Interviewer: The target is a bacterial 1,4-alpha-glucan branching enzyme.

Target sequence: MSQSQTTTNHDEIRKWAEERQGRPAVVRTKGEGGILRIDFGEPEEAFDPIDWDEFFRIFDENDLAFLYQAKTSDGKSSRFNKFVERDRKG

Starting minibinder: NNGGVSPKDARIIKAILRQVVDQFEDVFKHSPLARHVRRLRELIDAFSPRMLRALIDFYLSPEVAGLGPEALLKAFLAIAEEIARRNQ

Designer: Every structure and binding outcome here is computed, and none has been measured.

Interviewer: Is A15L, in the binder's first helix, a predicted improvement or a regression from the starting baseline?

Designer: A regression. A15 rests against target E44, whereas leucine only grazes E44 and A46. Binder D9 and I12 also lose their packing with target T29, and binder I16 with target F47. The larger side chain may push the helix out of position.

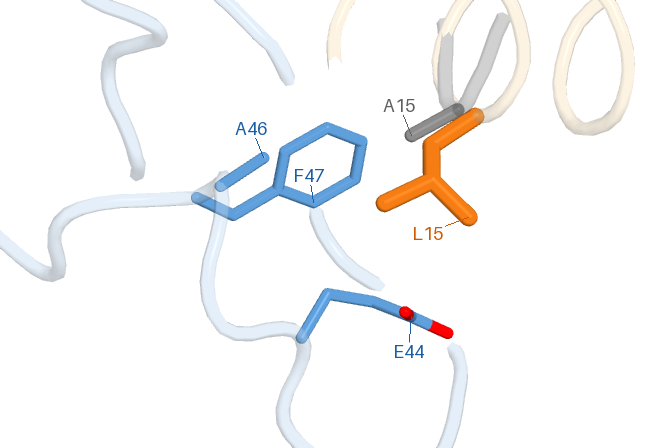
A15L near target E44, A46 and F47, with the old side chain gray, the new one orange and target residues blue. Each close-up shows one of several predicted models, with close polar atoms joined by dashes; a bond that most other predictions lack is treated as absent in the text.

Interviewer: If the baseline acquires L67A in a loop, which way does predicted binding move?

Designer: Probably nowhere, so the baseline stays. The leucine only brushes target L67 and F80, and alanine still brushes the former, so there seems little to lose.

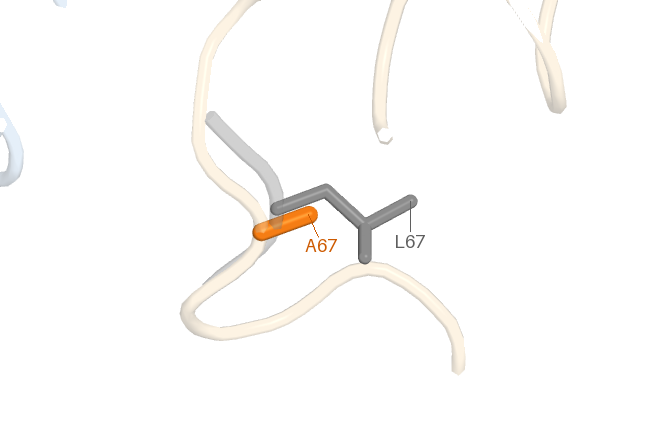
L67A, with no target residue close enough to draw.

Interviewer: Can Q23H, in helix 1, out-bind the baseline in the predictions?

Designer: No, it falls short. Glutamine lies against target R79 and F80. Histidine trades F80 for target F40 and hydrogen-bonds to the R79 backbone. However, binder I12 and I16 lose some packing, and binder D22 approaches the like-charged target E42. Those costs may outweigh the new bond.

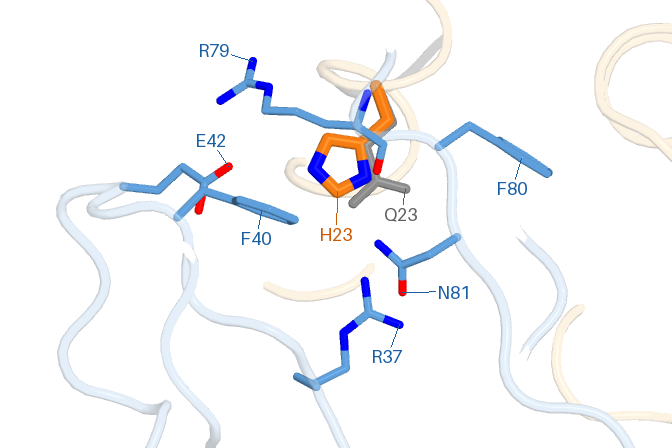
Q23H among target F40, E42, R79 and F80.

Interviewer: Do F24R in helix 1 and R53K in helix 3 make a better predicted binder?

Designer: No, a far worse one, with no reliable pose. In the baseline, F24 sits against target F80 and R53 forms a salt bridge with target E32. Putting a charge into an aromatic contact is a plausible cause, but this design cannot separate the replacements.

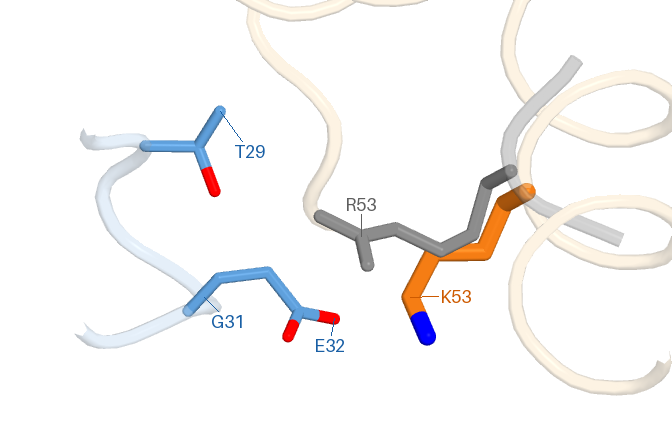
R53K laid onto the earlier design's pose, near target T29, G31 and E32.

Interviewer: Is D9R with F24L, both in helix 1, a predicted improvement or a regression?

Designer: A regression. D9 packs against target T29 and hydrogen-bonds to the target K30 backbone, while arginine hardly reaches either. Leucine still meets target F80. Elsewhere, binder I12 and I16 lose some packing and R53 loses its salt bridge. Either replacement could be responsible.

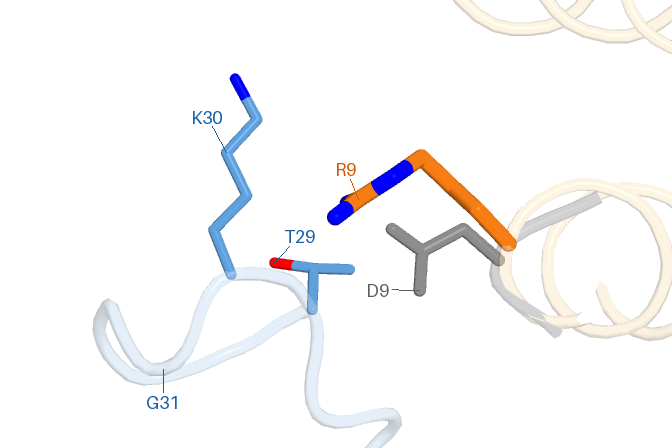
D9R beside target T29, K30 and G31.

Interviewer: Suppose helix 1 acquires D9E and V27I. Where is binding expected to go?

Designer: It most likely stays flat, and neither is kept. Glutamate holds on to target T29 but drops the K30 backbone bond, and binder I12 loses its T29 packing. Isoleucine turns valine's glancing contact with target F80 into proper packing. The gain and losses may cancel.

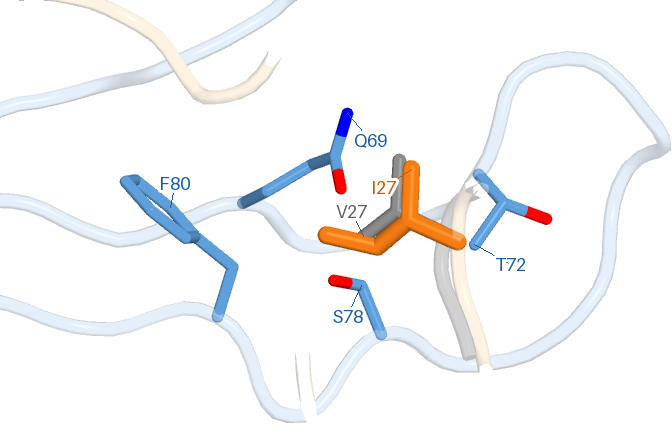
Binder V27I near target Q69, T72, S78 and F80.

Interviewer: Can Q19V, in the same helix, out-bind the baseline?

Designer: No, it is predicted to fall far short, and it cannot be placed with confidence. Q19 hydrogen-bonds to target R37 and the I38 backbone, both in a strand, and leans on target F47. Valine is shorter and its side chain cannot hydrogen-bond, so it probably removes an anchor.

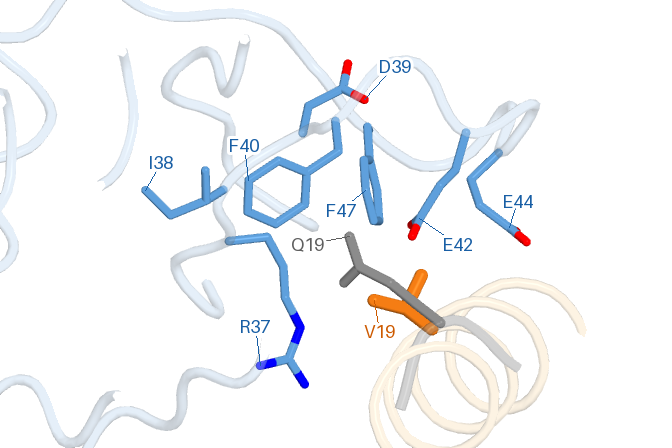
Q19V beside target R37, I38 and F47.

Interviewer: Do I56L and D57R, in helix 3, make this a better binder?

Designer: Yes, by prediction, and this design becomes the baseline. D57 puts a negative charge near target E32, whereas arginine forms a salt bridge with it, though binder R53 gives up its own. I56 has no steady contact, and leucine only skims target I35. Turning repulsion into attraction is the likelier explanation, but neither replacement appears alone.

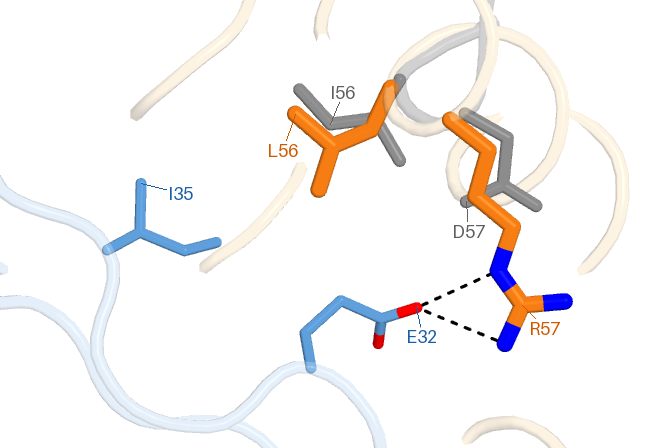
D57R and I56L with target E32 and I35.

Interviewer: For predicted binding, is D26N in helix 1 an improvement or a regression?

Designer: An improvement, and it joins the baseline. Aspartate only brushes target T72, S77 and R79. Asparagine hydrogen-bonds to the backbone of S77 and R79 and settles against R79. Its amide can donate hydrogen bonds as well as accept them, which probably suits this loop.

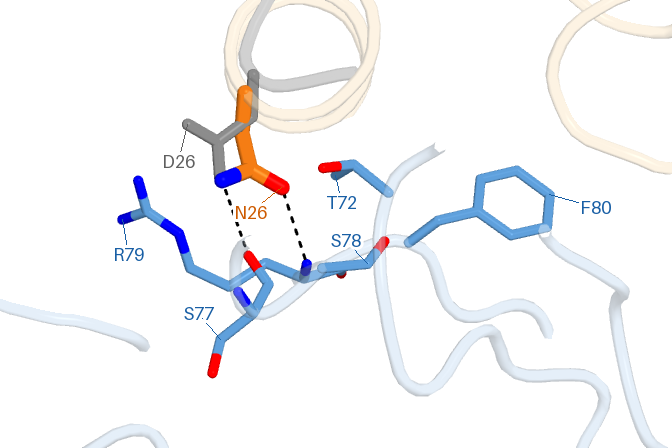
D26N beside target T72, S77, S78 and R79.

Interviewer: If that position then takes N26Y, which way does predicted binding move?

Designer: Sharply downward, so asparagine stays. Tyrosine loses the backbone bonds and makes only faint contact with target T72 and R79. Its long ring presumably cannot put a polar group where the compact amide sits.

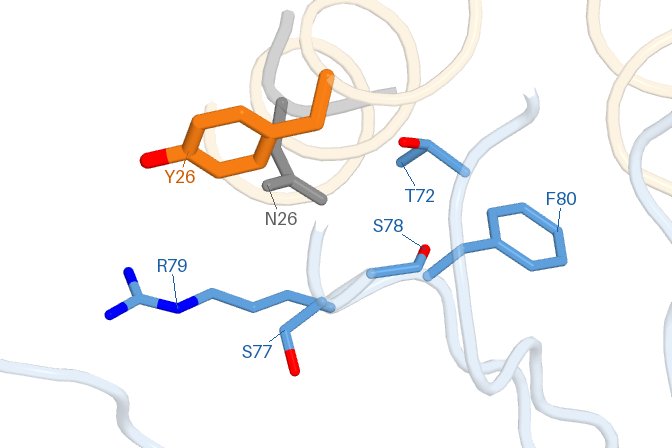
N26Y near target T72, S77 and R79.

Interviewer: Can Q23Y, a turn back along the helix, out-bind the baseline?

Designer: No, the prediction is far worse. Glutamine rests on target R79 in this baseline, while the tyrosine design has no dependable pose to inspect. Taken with histidine, it suggests that rings fit poorly here.

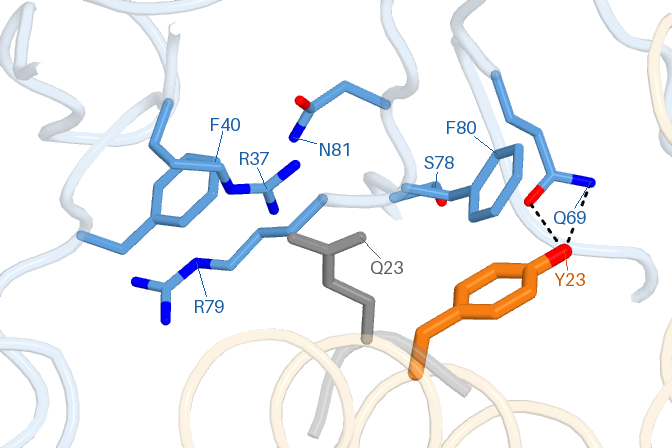
Q23Y among target R37, F40, R79 and N81.

Interviewer: Does I13V, also in helix 1, make a better predicted binder?

Designer: No, a worse one. Isoleucine just reaches target T29, and valine has no steady contact. Binder D9 and I12 also lose their T29 packing, and D9 its bond to the target K30 backbone. Position 13 may help seat its neighbours against that loop.

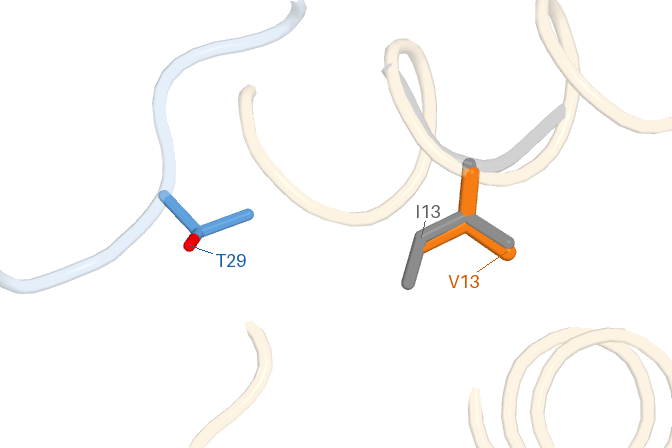
I13V beside target T29.

Interviewer: Is Y59D, in helix 3, an expected improvement or a regression?

Designer: A large regression. Tyrosine lies against target K82 and has a backbone hydrogen bond with it. Aspartate keeps that bond and swaps the packing for a salt bridge. New contacts appear elsewhere, but binder A15 and I16 lose their packing with target E44 and F47 respectively. A charge pair apparently cannot replace the ring's broad surface.

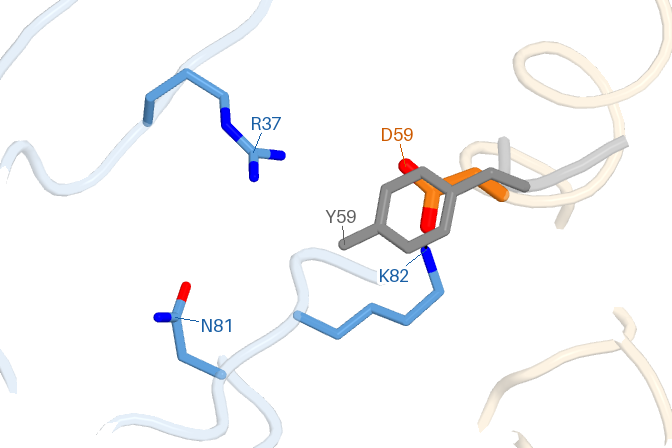
Y59D near target R37, N81 and K82.

Interviewer: If helix 4 acquires P69M, where does modelled binding go?

Designer: Steeply downward. Proline sits against target F80. Methionine keeps that contact and adds target Q69, while binder Q23 gains packing with target F80 and binder N26 loses it with target R79. These contacts do not explain so large a drop, though proline's rigidity may matter.

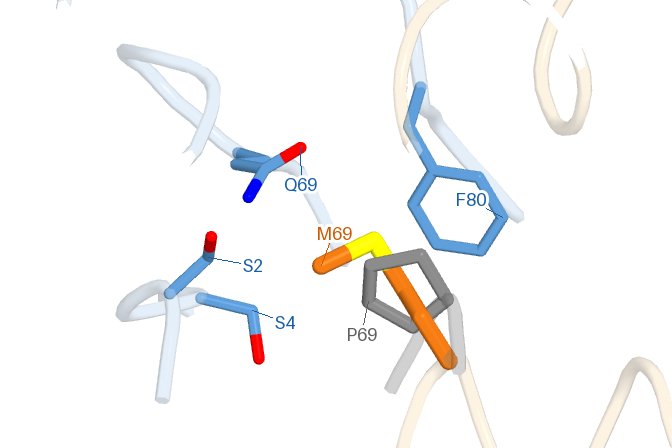
P69M near target S4, Q69 and F80.

Interviewer: Can I12A, in helix 1, out-bind the baseline?

Designer: Yes, it is predicted to, and it is carried forward. Isoleucine presses on target V27 and T29, which alanine only grazes. Yet binder D9 gains packing with target K30 and a bond to the G31 backbone, and binder I16 exchanges target F47 for I35. Less bulk may let the helix settle against the loop.

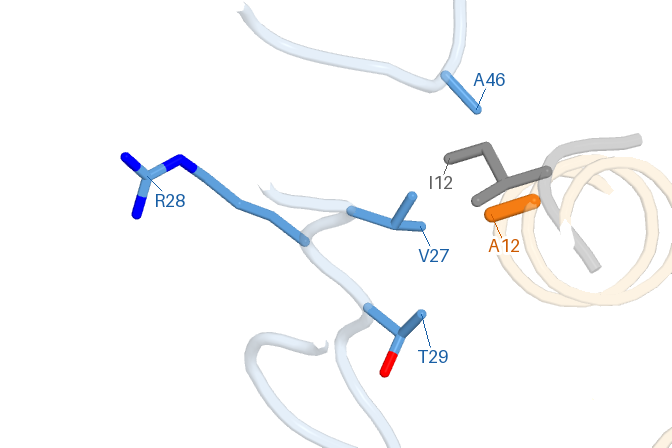
I12A beside target V27, T29 and A46.

Interviewer: Do Q23E in helix 1 and F76M in helix 4 make a better predicted binder?

Designer: Yes, and both enter the baseline. Glutamate keeps glutamine's contact with target R79 and adds a salt bridge to target R37, packing with F40 and a hydrogen bond to N81. Binder Y59 also gains a bond to R37. Neither residue at binder position 76 steadily contacts the target, so the contacts point to glutamate, although methionine could act through the fold.

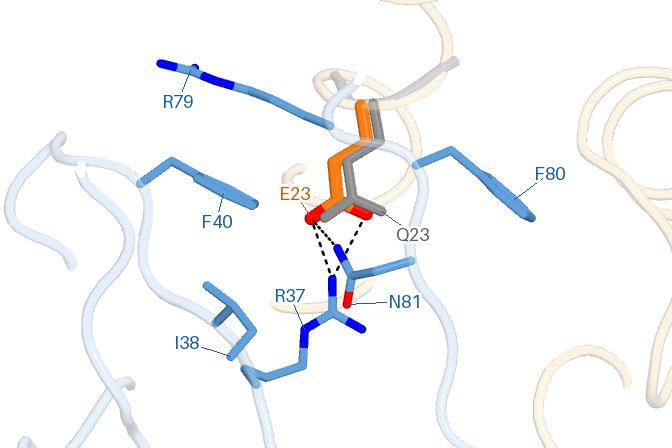
Q23E among target R37, F40, R79 and N81.

Interviewer: Is I13H, in helix 1, a predicted improvement or a regression?

Designer: Neither; it performs on par and is not kept. Isoleucine now just brushes target E32, while histidine packs against it and forms a hydrogen bond. However, binder R53 loses its E32 packing, and binder D9 comes near that same negative charge, possibly offsetting the gain.

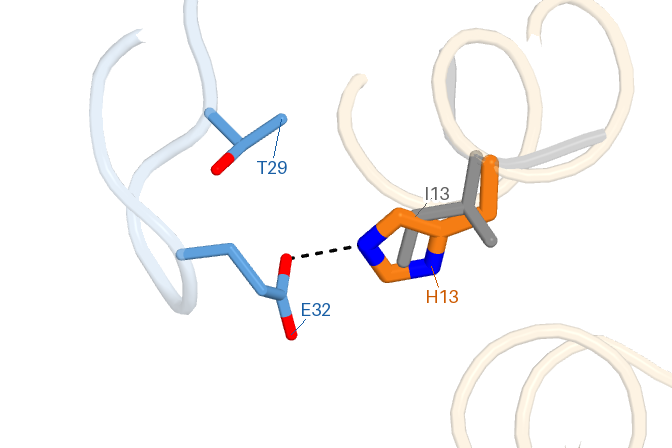
I13H beside target T29 and E32.

Interviewer: Which design ranks best overall?

Designer: The one carrying I12A, Q23E, D26N, I56L, D57R and F76M. It is predicted to bind far better than the start, with a confidently modelled interface.

Its sequence: NNGGVSPKDARAIKAILRQVVDEFENVFKHSPLARHVRRLRELIDAFSPRMLRALLRFYLSPEVAGLGPEALLKAMLAIAEEIARRNQ

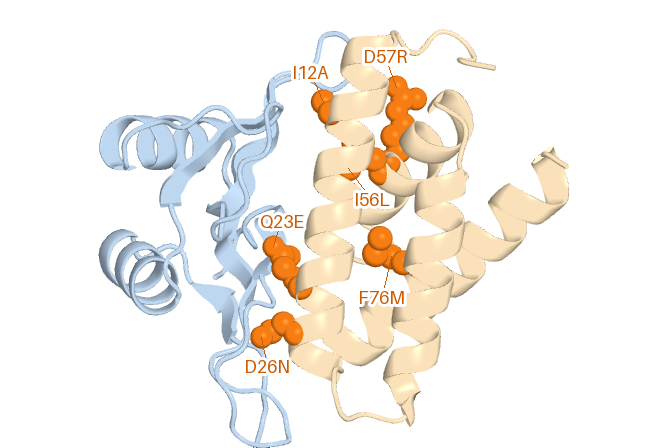
The whole final complex, with the target pale blue, the binder pale orange and side chains that differ from the start as orange spheres.

Interviewer: What does this target want from a binder?

Designer: The predictions favor a first helix with well-placed polar groups: D9 for the backbone of target K30 and G31, Q19 for target R37 and I38, E23 for target R37 and N81, and N26 for the backbone of target S77 and R79. They favor small residues at binder positions 12 and 15, with I16 against the target's strands.

Around target F80 and K82, they favor packing from binder F24, Y59, P69 and L72. Near target E32, they lean toward positive charge, supplied by binder R53 and R57. The evidence for D9, E23, F24, R53 and R57 comes from paired replacements, so it is less certain.

In the binder, they disfavor rings at 23, tyrosine at 26, leucine at 15, and valine at 13 or 19. They also disfavor aspartate at 59 and methionine at 69, even though both make new contacts.